The target is a DUF6795 domain-containing protein from Oceanospirillaceae.

Target sequence: MSLIGTGEQAYVTSSPLQGQILHHGKPVSNARILRKVRSNQHQDWITEEFNTDDKGNFYLPVREETYDLGLTQFVSATQVDVELNGEWVNFWYSNNTRGELNSEFGGEQPQGLVCDLTQDEIIINGSGFGILAKCQWENMPQSDTE

Starting minibinder sequence: NKKQYEMLIARLKEIVDESEEALKKAGDKSTKEYKELKDFVEEVKKAIKEGNLTPREIMDLAEELQLLLNKFIKEQMQ

Predicted structure:
Amino acid sequence: MSLIGTGEQAYVTSSPLQGQILHHGKPVSNARILRKVRSNQHQDWITEEFNTDDKGNFYLPVREETYDLGLTQFVSATQVDVELNGEWVNFWYSNNTRGELNSEFGGEQPQGLVCDLTQDEIIINGSGFGILAKCQWENMPQSDTE
Amino acid sequence: NKKQYEMLIARLKEIVDESEEALKKAGDKSTKEYKELKDFVEEVKKAIKEGNLTPREIMDLAEELQLLLNKFIKEQMQ
Repeated sequence: MSLIGTGEQAYVTSSPLQGQILHHGKPVSNARILRKVRSNQHQDWITEEFNTDDKGNFYLPVREETYDLGLTQFVSATQVDVELNGEWVNFWYSNNTRGELNSEFGGEQPQGLVCDLTQDEIIINGSGFGILAKCQWENMPQSDTE
Repeated sequence: NKKQYEMLIARLKEIVDESEEALKKAGDKSTKEYKELKDFVEEVKKAIKEGNLTPREIMDLAEELQLLLNKFIKEQMQ
């Protein structure tokens, strides 16, 4: 733990995300995915490209930045879009405000993540400013239940 | 979604409150960072009052406000 301004530490700007993309229940196969990340360190979005496989599966690895946060609050945003029929469709938007692995999700990586692009966007109140997603996953918070 | 939406608004309001407290305590109120934060705080308060923010807009405002607050805090600490 750095207590005195040595300053730079590694922060997670985007935790790993793994799942399957569907459109009307059918895999969105071999499609381009853009992950766009913004953080304390940069005001412009930094874009990385990934792809779905033959079954619509994707894996976005952890993204980290080294930054001297000082006494400020860590903030990052992640937007994930997939190309469908020549258009970009946003299916995930989240913040990491702790800079820690999986803090966007409340501490656990989403399991069984399925994102059907026909689904209405839902709001999940995580530990950051929230998650907006066209997705369901097994361990997702049940904010409308007891 | 209404409960989740109201939680997003509440989170944004918390950052507004923190920003207003920081502005009140500012030692030097003539800086670019002070003016930027103050102006954006007023923009956010107006947007909340108008009541037509989408969930994405709320999160974008919260992120931007937090970034401006961070910039202001760093400037005040010099």

All structures and binding changes described here are a computational model's predictions, not experimental observations.

## Variant 1: positions 8, 67 and 77

L to F at position 8, L to S at 67 and M to L at 77: keep or toss? Toss; predicted binding is far worse than for the starting design, our first template.

On binder helix 1, F8 retains contact with the target's I123 and adds F129. On helix 3, L77 still meets target L71, but the small, polar S67 nearly lets go of target N40. That lost coverage may matter, though helix 1 also loses contacts with target N125.

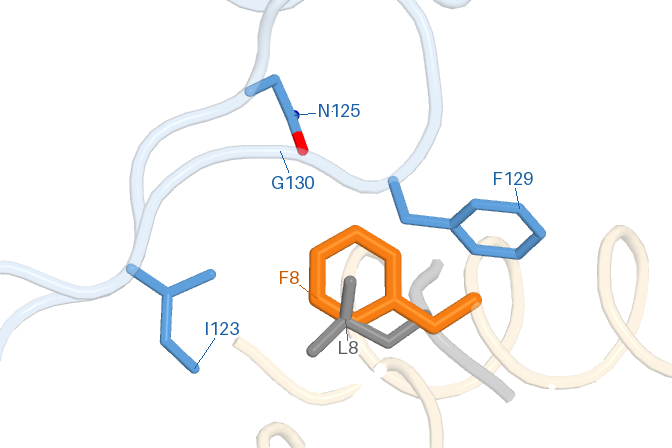
L to F at position 8 near target I123, N125 and F129, with the old side chain gray, the new one orange and target residues blue. Only one of the repeated predictions is pictured each time, with dashes for its possible hydrogen bonds; the text goes by what most predictions agree on, which may be fewer bonds.

## Variant 2: positions 59, 66 and 73

Would M to Y at position 59, Q to K at 66 and I to N at 73 make the binder better? Probably not; the prediction is much worse.

All three sit on helix 3. Like methionine, Y59 lies against the target's Y93, F129, G130 and L132, and it adds a backbone hydrogen bond to F129. A rigid ring may suit this largely hydrophobic patch less than a flexible chain. However, K66 also loses target Q73, and N73 only grazes target T72.

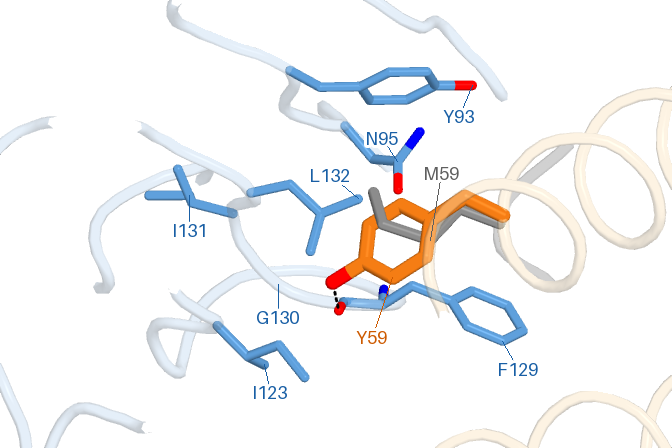
M to Y at position 59, beside target Y93, F129, G130 and L132.

## Variant 3: positions 4 and 46

What happens to affinity with Q to K at position 4 and K to A at 46? Predicted affinity holds steady, so the template stays.

On helix 1, K4 trades glutamine's hydrogen bonds with target N125 and S143 for one to the backbone of I123, plausibly an even exchange. Position 46, on helix 2, has no lasting target contact either way.

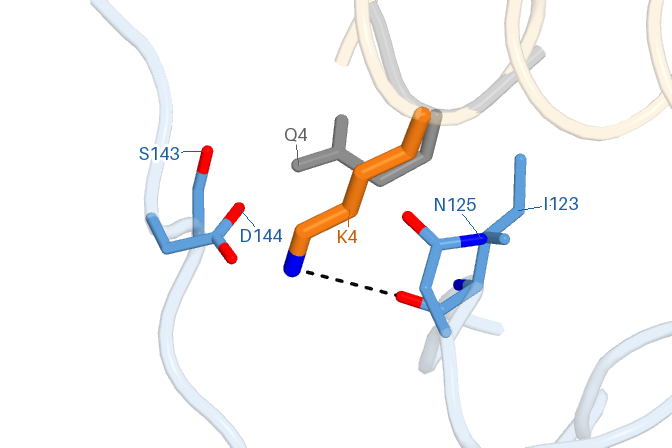
Q to K at position 4, near target I123, N125 and S143.

## Variant 4: positions 4 and 60

Q to K at position 4 with D to Q at 60: keep or toss? Keep; predicted binding improves, and this becomes the template.

K4 again bonds to the backbone of target I123. On helix 3, Q60 gives up aspartate's hydrogen bond to target Y93, while binder R56 switches from target Q79 to a hydrogen bond with N90 and a salt bridge with E121. Removing a nearby negative charge may free that arginine, although Q60 is not tested alone.

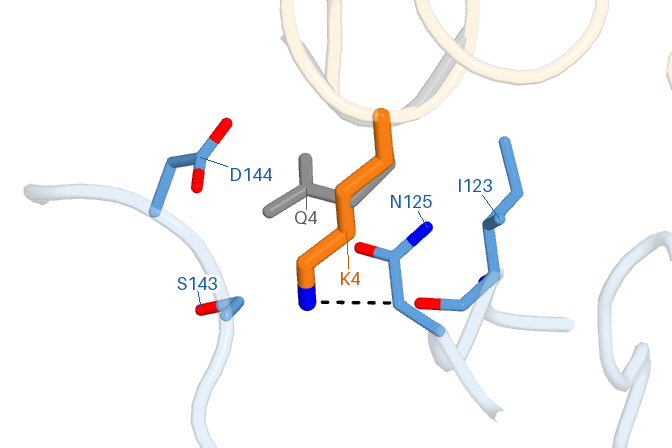
Q to K at position 4, with target I123, N125, S143 and D144.

## Variant 5: positions 15, 64 and 70

Would I to E at position 15, E to I at 64 and N to H at 70 help? Probably not; modelled binding drops sharply.

On helix 1, E15 puts a charge against the target's F129 ring, where a hydrophobic side chain is the more natural partner. On helix 3, I64 cannot form glutamate's salt bridge with target R38. H70 hydrogen bonds to target N40 and T72 but loses asparagine's bond to the Q73 backbone. Any of these could contribute.

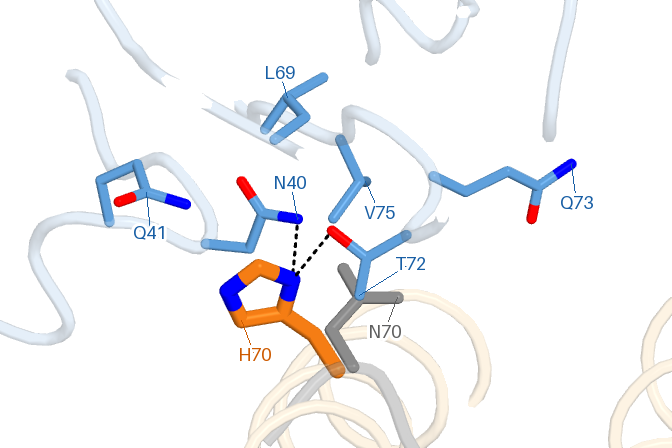
N to H at position 70, near target N40, T72 and Q73.

## Variant 6: positions 3, 64 and 70

How does affinity respond to K to L at position 3, E to Y at 64 and N to F at 70? Predicted affinity falls.

Position 3, on helix 1, hardly meets the target. Y64 replaces the salt bridge to target R38 with packing and a hydrogen bond to Q43. F70 spreads over target T72, Q73 and V75 but cannot hydrogen bond to the Q73 backbone, so this loop may prefer a small polar partner.

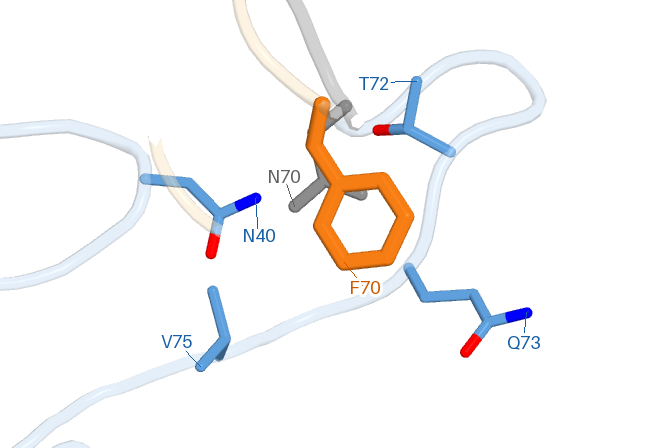
N to F at position 70, alongside target T72, Q73 and V75.

## Variant 7: positions 3, 5 and 67

K to L at position 3, Y to E at 5 and L to F at 67: keep or toss? Either; predicted binding is unaffected, and the template stays.

The two helix 1 positions have little target contact. F67 keeps leucine's contacts with target Q43 and V75 and exchanges N40 for R38 and S39, suggesting room for a ring. Binder E63 regains a salt bridge to target R38 but loses N95, which may offset any gain.

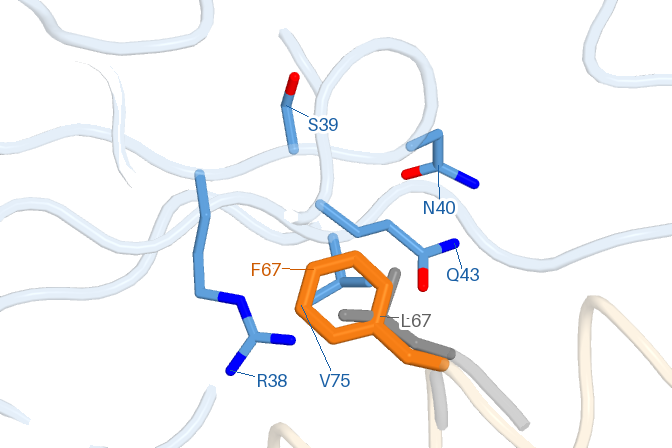
L to F at position 67, among target R38, S39, N40, Q43 and V75.

## Variant 8: positions 4 and 64

Would K to M at position 4 and E to G at 64 improve the binder? Probably not; the prediction looks unchanged, so neither is kept.

M4 loses the backbone hydrogen bond to target I123 but reaches N125 and the stretch from Q142 to D144. G64 abandons target R38 altogether. Either that salt bridge is dispensable or the new methionine contacts compensate.

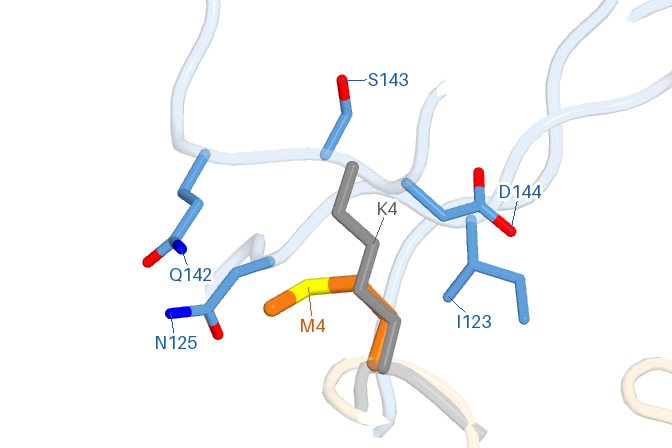
K to M at position 4, near target I123, N125 and Q142 through D144.

## Variant 9: positions 7, 8 and 67

What happens to affinity with M to V at position 7, L to M at 8 and L to F at 67? Predicted affinity rises, making this the new template.

On helix 1, V7 and M8 preserve the contacts with target N125 and I123, respectively, while binder K4 and R11 gain backbone-mediated hydrogen bonds with N125. F67 covers the same patch as in variant 7, which showed no gain. A better seated helix 1 is therefore a plausible explanation, though no substitution is isolated.

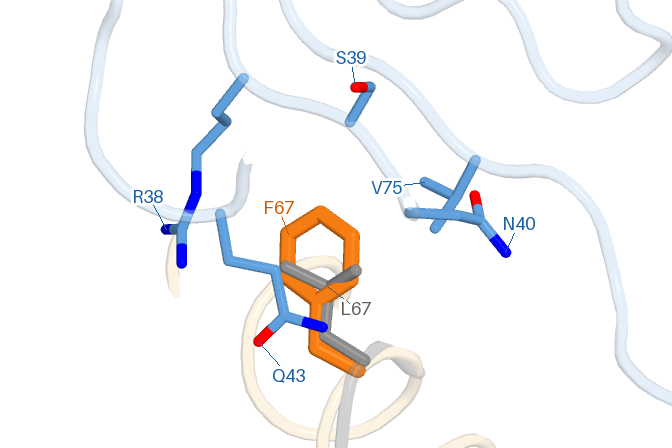
L to F at position 67, against target R38, S39, Q43 and V75.

## Variant 10: positions 63 and 74

E to D at position 63 and K to R at 74: keep or toss? Toss; computed binding is far weaker.

Both helix 3 substitutions preserve charge. The shorter D63 still hydrogen bonds to target Y93 and N95, but loses the R38 salt bridge and the packing against A77, Y93 and F129. R74 loses lysine's hydrogen bonds to target Y67 and the D68 backbone. Reach and shape seem to matter beyond charge.

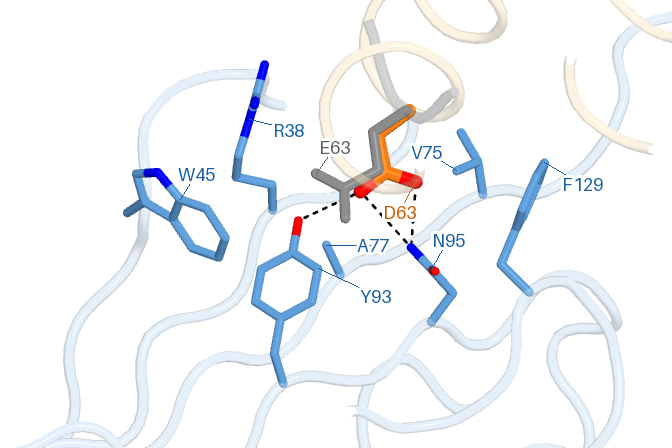
E to D at position 63, among target R38, A77, Y93, N95 and F129.

## Variant 11: positions 3 and 59

Would K to A at position 3 and M to L at 59 make a better binder? Probably not; predicted binding is about the same, and the template stands.

Position 3 remains off the interface. L59 covers target Y93, F129, G130 and L132, missing only S94, so another aliphatic side chain appears to serve here. Binder E63 loses its salt bridge to target R38 without evident cost.

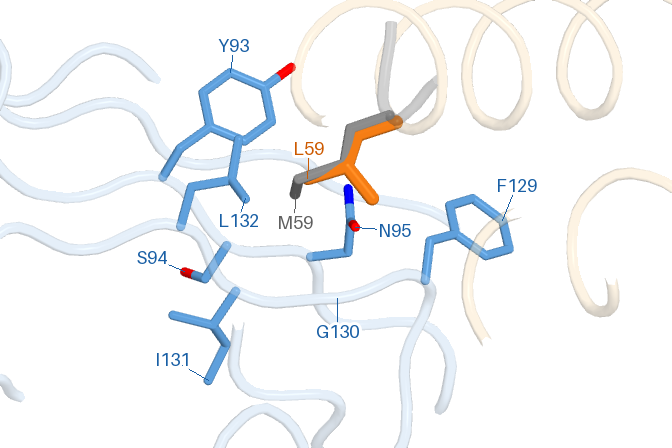
M to L at position 59, beside target Y93, F129, G130 and L132.

## Variant 12: positions 8, 55 and 63

What do M to V at position 8, P to V at 55 and E to N at 63 do to affinity? Predicted affinity falls steeply.

The shorter V8 no longer reaches target I123. On helix 3, V55 keeps I123 but loses proline's contact with target L132. N63 retains only the hydrogen bond to target N95. Each substitution thins the packing, which probably adds up.

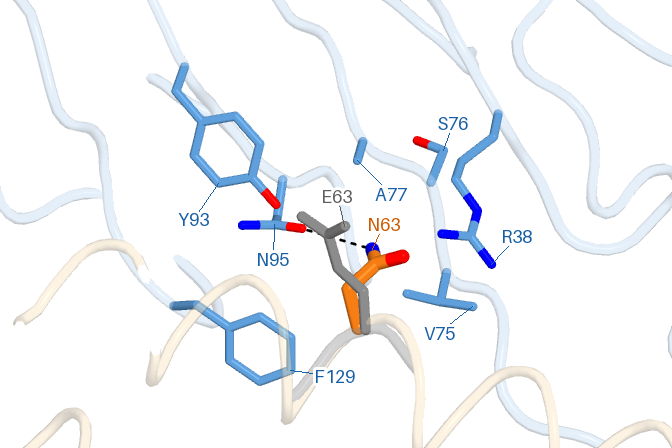
E to N at position 63, near target R38, Y93, N95 and F129.

## Variant 13: positions 1 and 7

N to D at position 1 and V to I at 7: keep or toss? Either; modelled binding is level, and the template is retained.

At the binder's N terminus, D1 drops asparagine's contact with target I123, apparently a minor one. I7 rests against target N125 just as valine does.

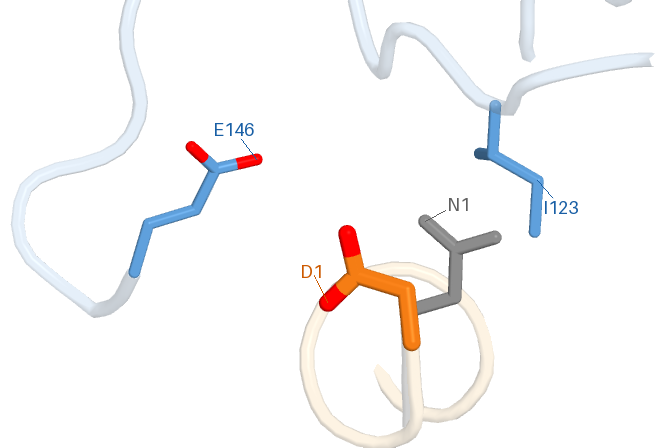
N to D at position 1, with target I123 and E146.

## Variant 14: positions 7, 59 and 67

Would V to R at position 7, M to Y at 59 and F to S at 67 be an improvement? Probably not; the prediction is far worse.

R7 replaces packing with a hydrogen bond to target N125 and a salt bridge to D144. Y59 adds bonds to the target's F129 and G130 backbone, while S67 bonds to R38 but leaves S39, Q43 and V75. These polar gains may not repay the lost packing and the N125 bonds that binder K4 and R11 give up.

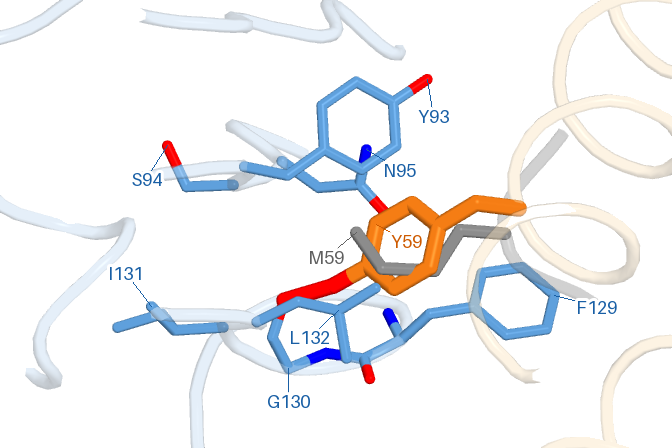
M to Y at position 59, near target Y93, N95, F129 and G130.

## Variant 15: positions 3, 56 and 66

What happens to affinity with K to Y at position 3, R to M at 56 and Q to V at 66? Predicted affinity holds steady, leaving the template in place.

Y3 merely brushes target E146. M56 loses arginine's links to target N90 and E121 but stays against Y93 and L132, and V66 keeps target V75 while losing Q73. The nonpolar contacts may be what counts here, which casts doubt on the arginine explanation for variant 4.

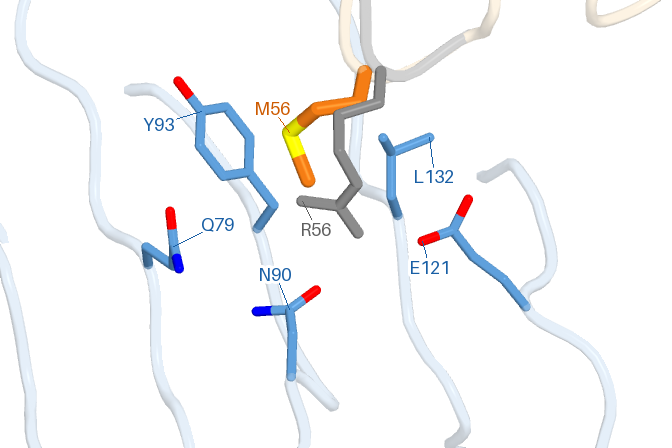
R to M at position 56, among target N90, Y93, E121 and L132.

## Variant 16: positions 64 and 73

E to Y at position 64 and I to F at 73: keep or toss? Toss; predicted binding worsens.

Y64 gives up the salt bridge to target R38, and F73 makes less contact with target T72 than isoleucine. Since G64 is tolerated in variant 8, poorly placed bulk is a likelier cause than lost charge. Binder R11 also slips off target N125.

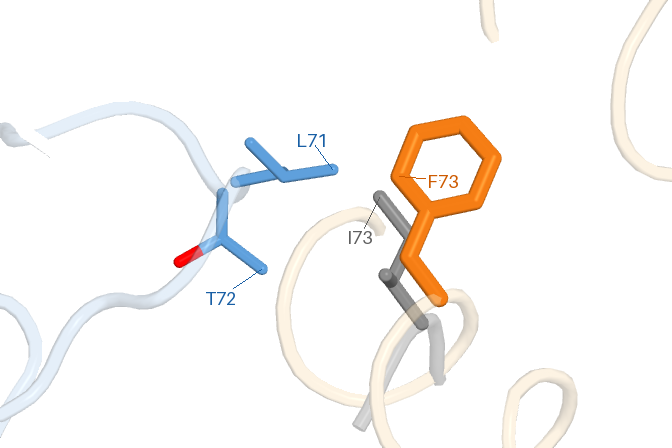
I to F at position 73, beside target L71 and T72.

## Variant 17: positions 62, 63 and 67

Would A to P at position 62, E to L at 63 and F to N at 67 strengthen binding? Probably not; it is predicted to be much weaker.

P62 still touches target F129, but proline tends to distort a helix. L63 loses the hydrogen bonds to target Y93 and N95 and shifts toward N40 and W45. N67 swaps the ring's broad packing for hydrogen bonds to target N40 and Q43. All three are plausible liabilities.

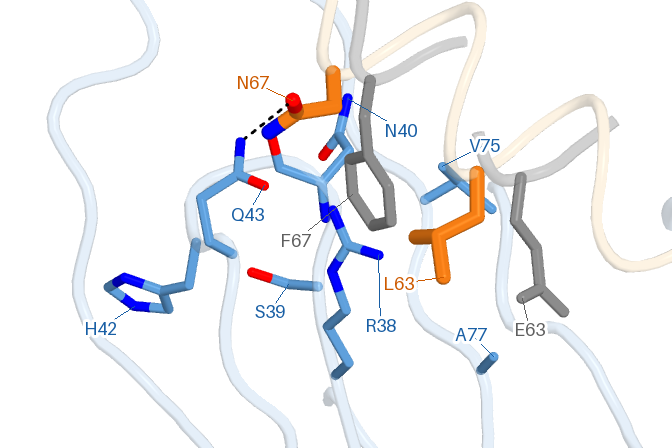
E to L at position 63 and F to N at 67, near target R38, N40, Q43 and V75.

## What this target wants

The best design is variant 9, predicted to bind far better than the start, with a confidently modelled interface. It carries Q to K at position 4, M to V at 7, L to M at 8, D to Q at 60 and L to F at 67.

Final sequence: NKKKYEVMIARLKEIVDESEEALKKAGDKSTKEYKELKDFVEEVKKAIKEGNLTPREIMQLAEELQFLLNKFIKEQMQ

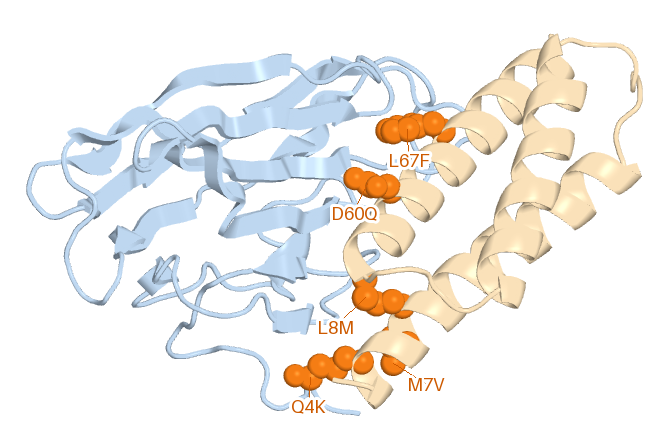
The final complex, with the target pale blue, the binder pale orange and side chains that differ from the start as orange spheres.

Because substitutions come in groups, individual preferences are inferences. On binder helix 3, the predictions favor M or L at 59 against the target's Y93, F129 and L132, and glutamate at 63, long enough to pack while bonding to Y93 and N95. They favor F or L at 67 near target Q43 and V75, and neutral Q at 60. Binder N70, I73 and K74 seem well matched to the target's Y67 to Q73 stretch, as does P55 to I123 and L132.

On helix 1, they favor nonpolar residues at 7, 8 and 15 against target N125, I123 and F129, with K4 and R11 hydrogen bonding around N125. Binder positions 1, 3, 5 and 46 look permissive.

The predictions disfavor variants with tyrosine at 59, a replacement for E63, a small polar residue at 67, or a ring at 64, 70 or 73. Extra hydrogen bonds alone are no reliable sign of better predicted binding.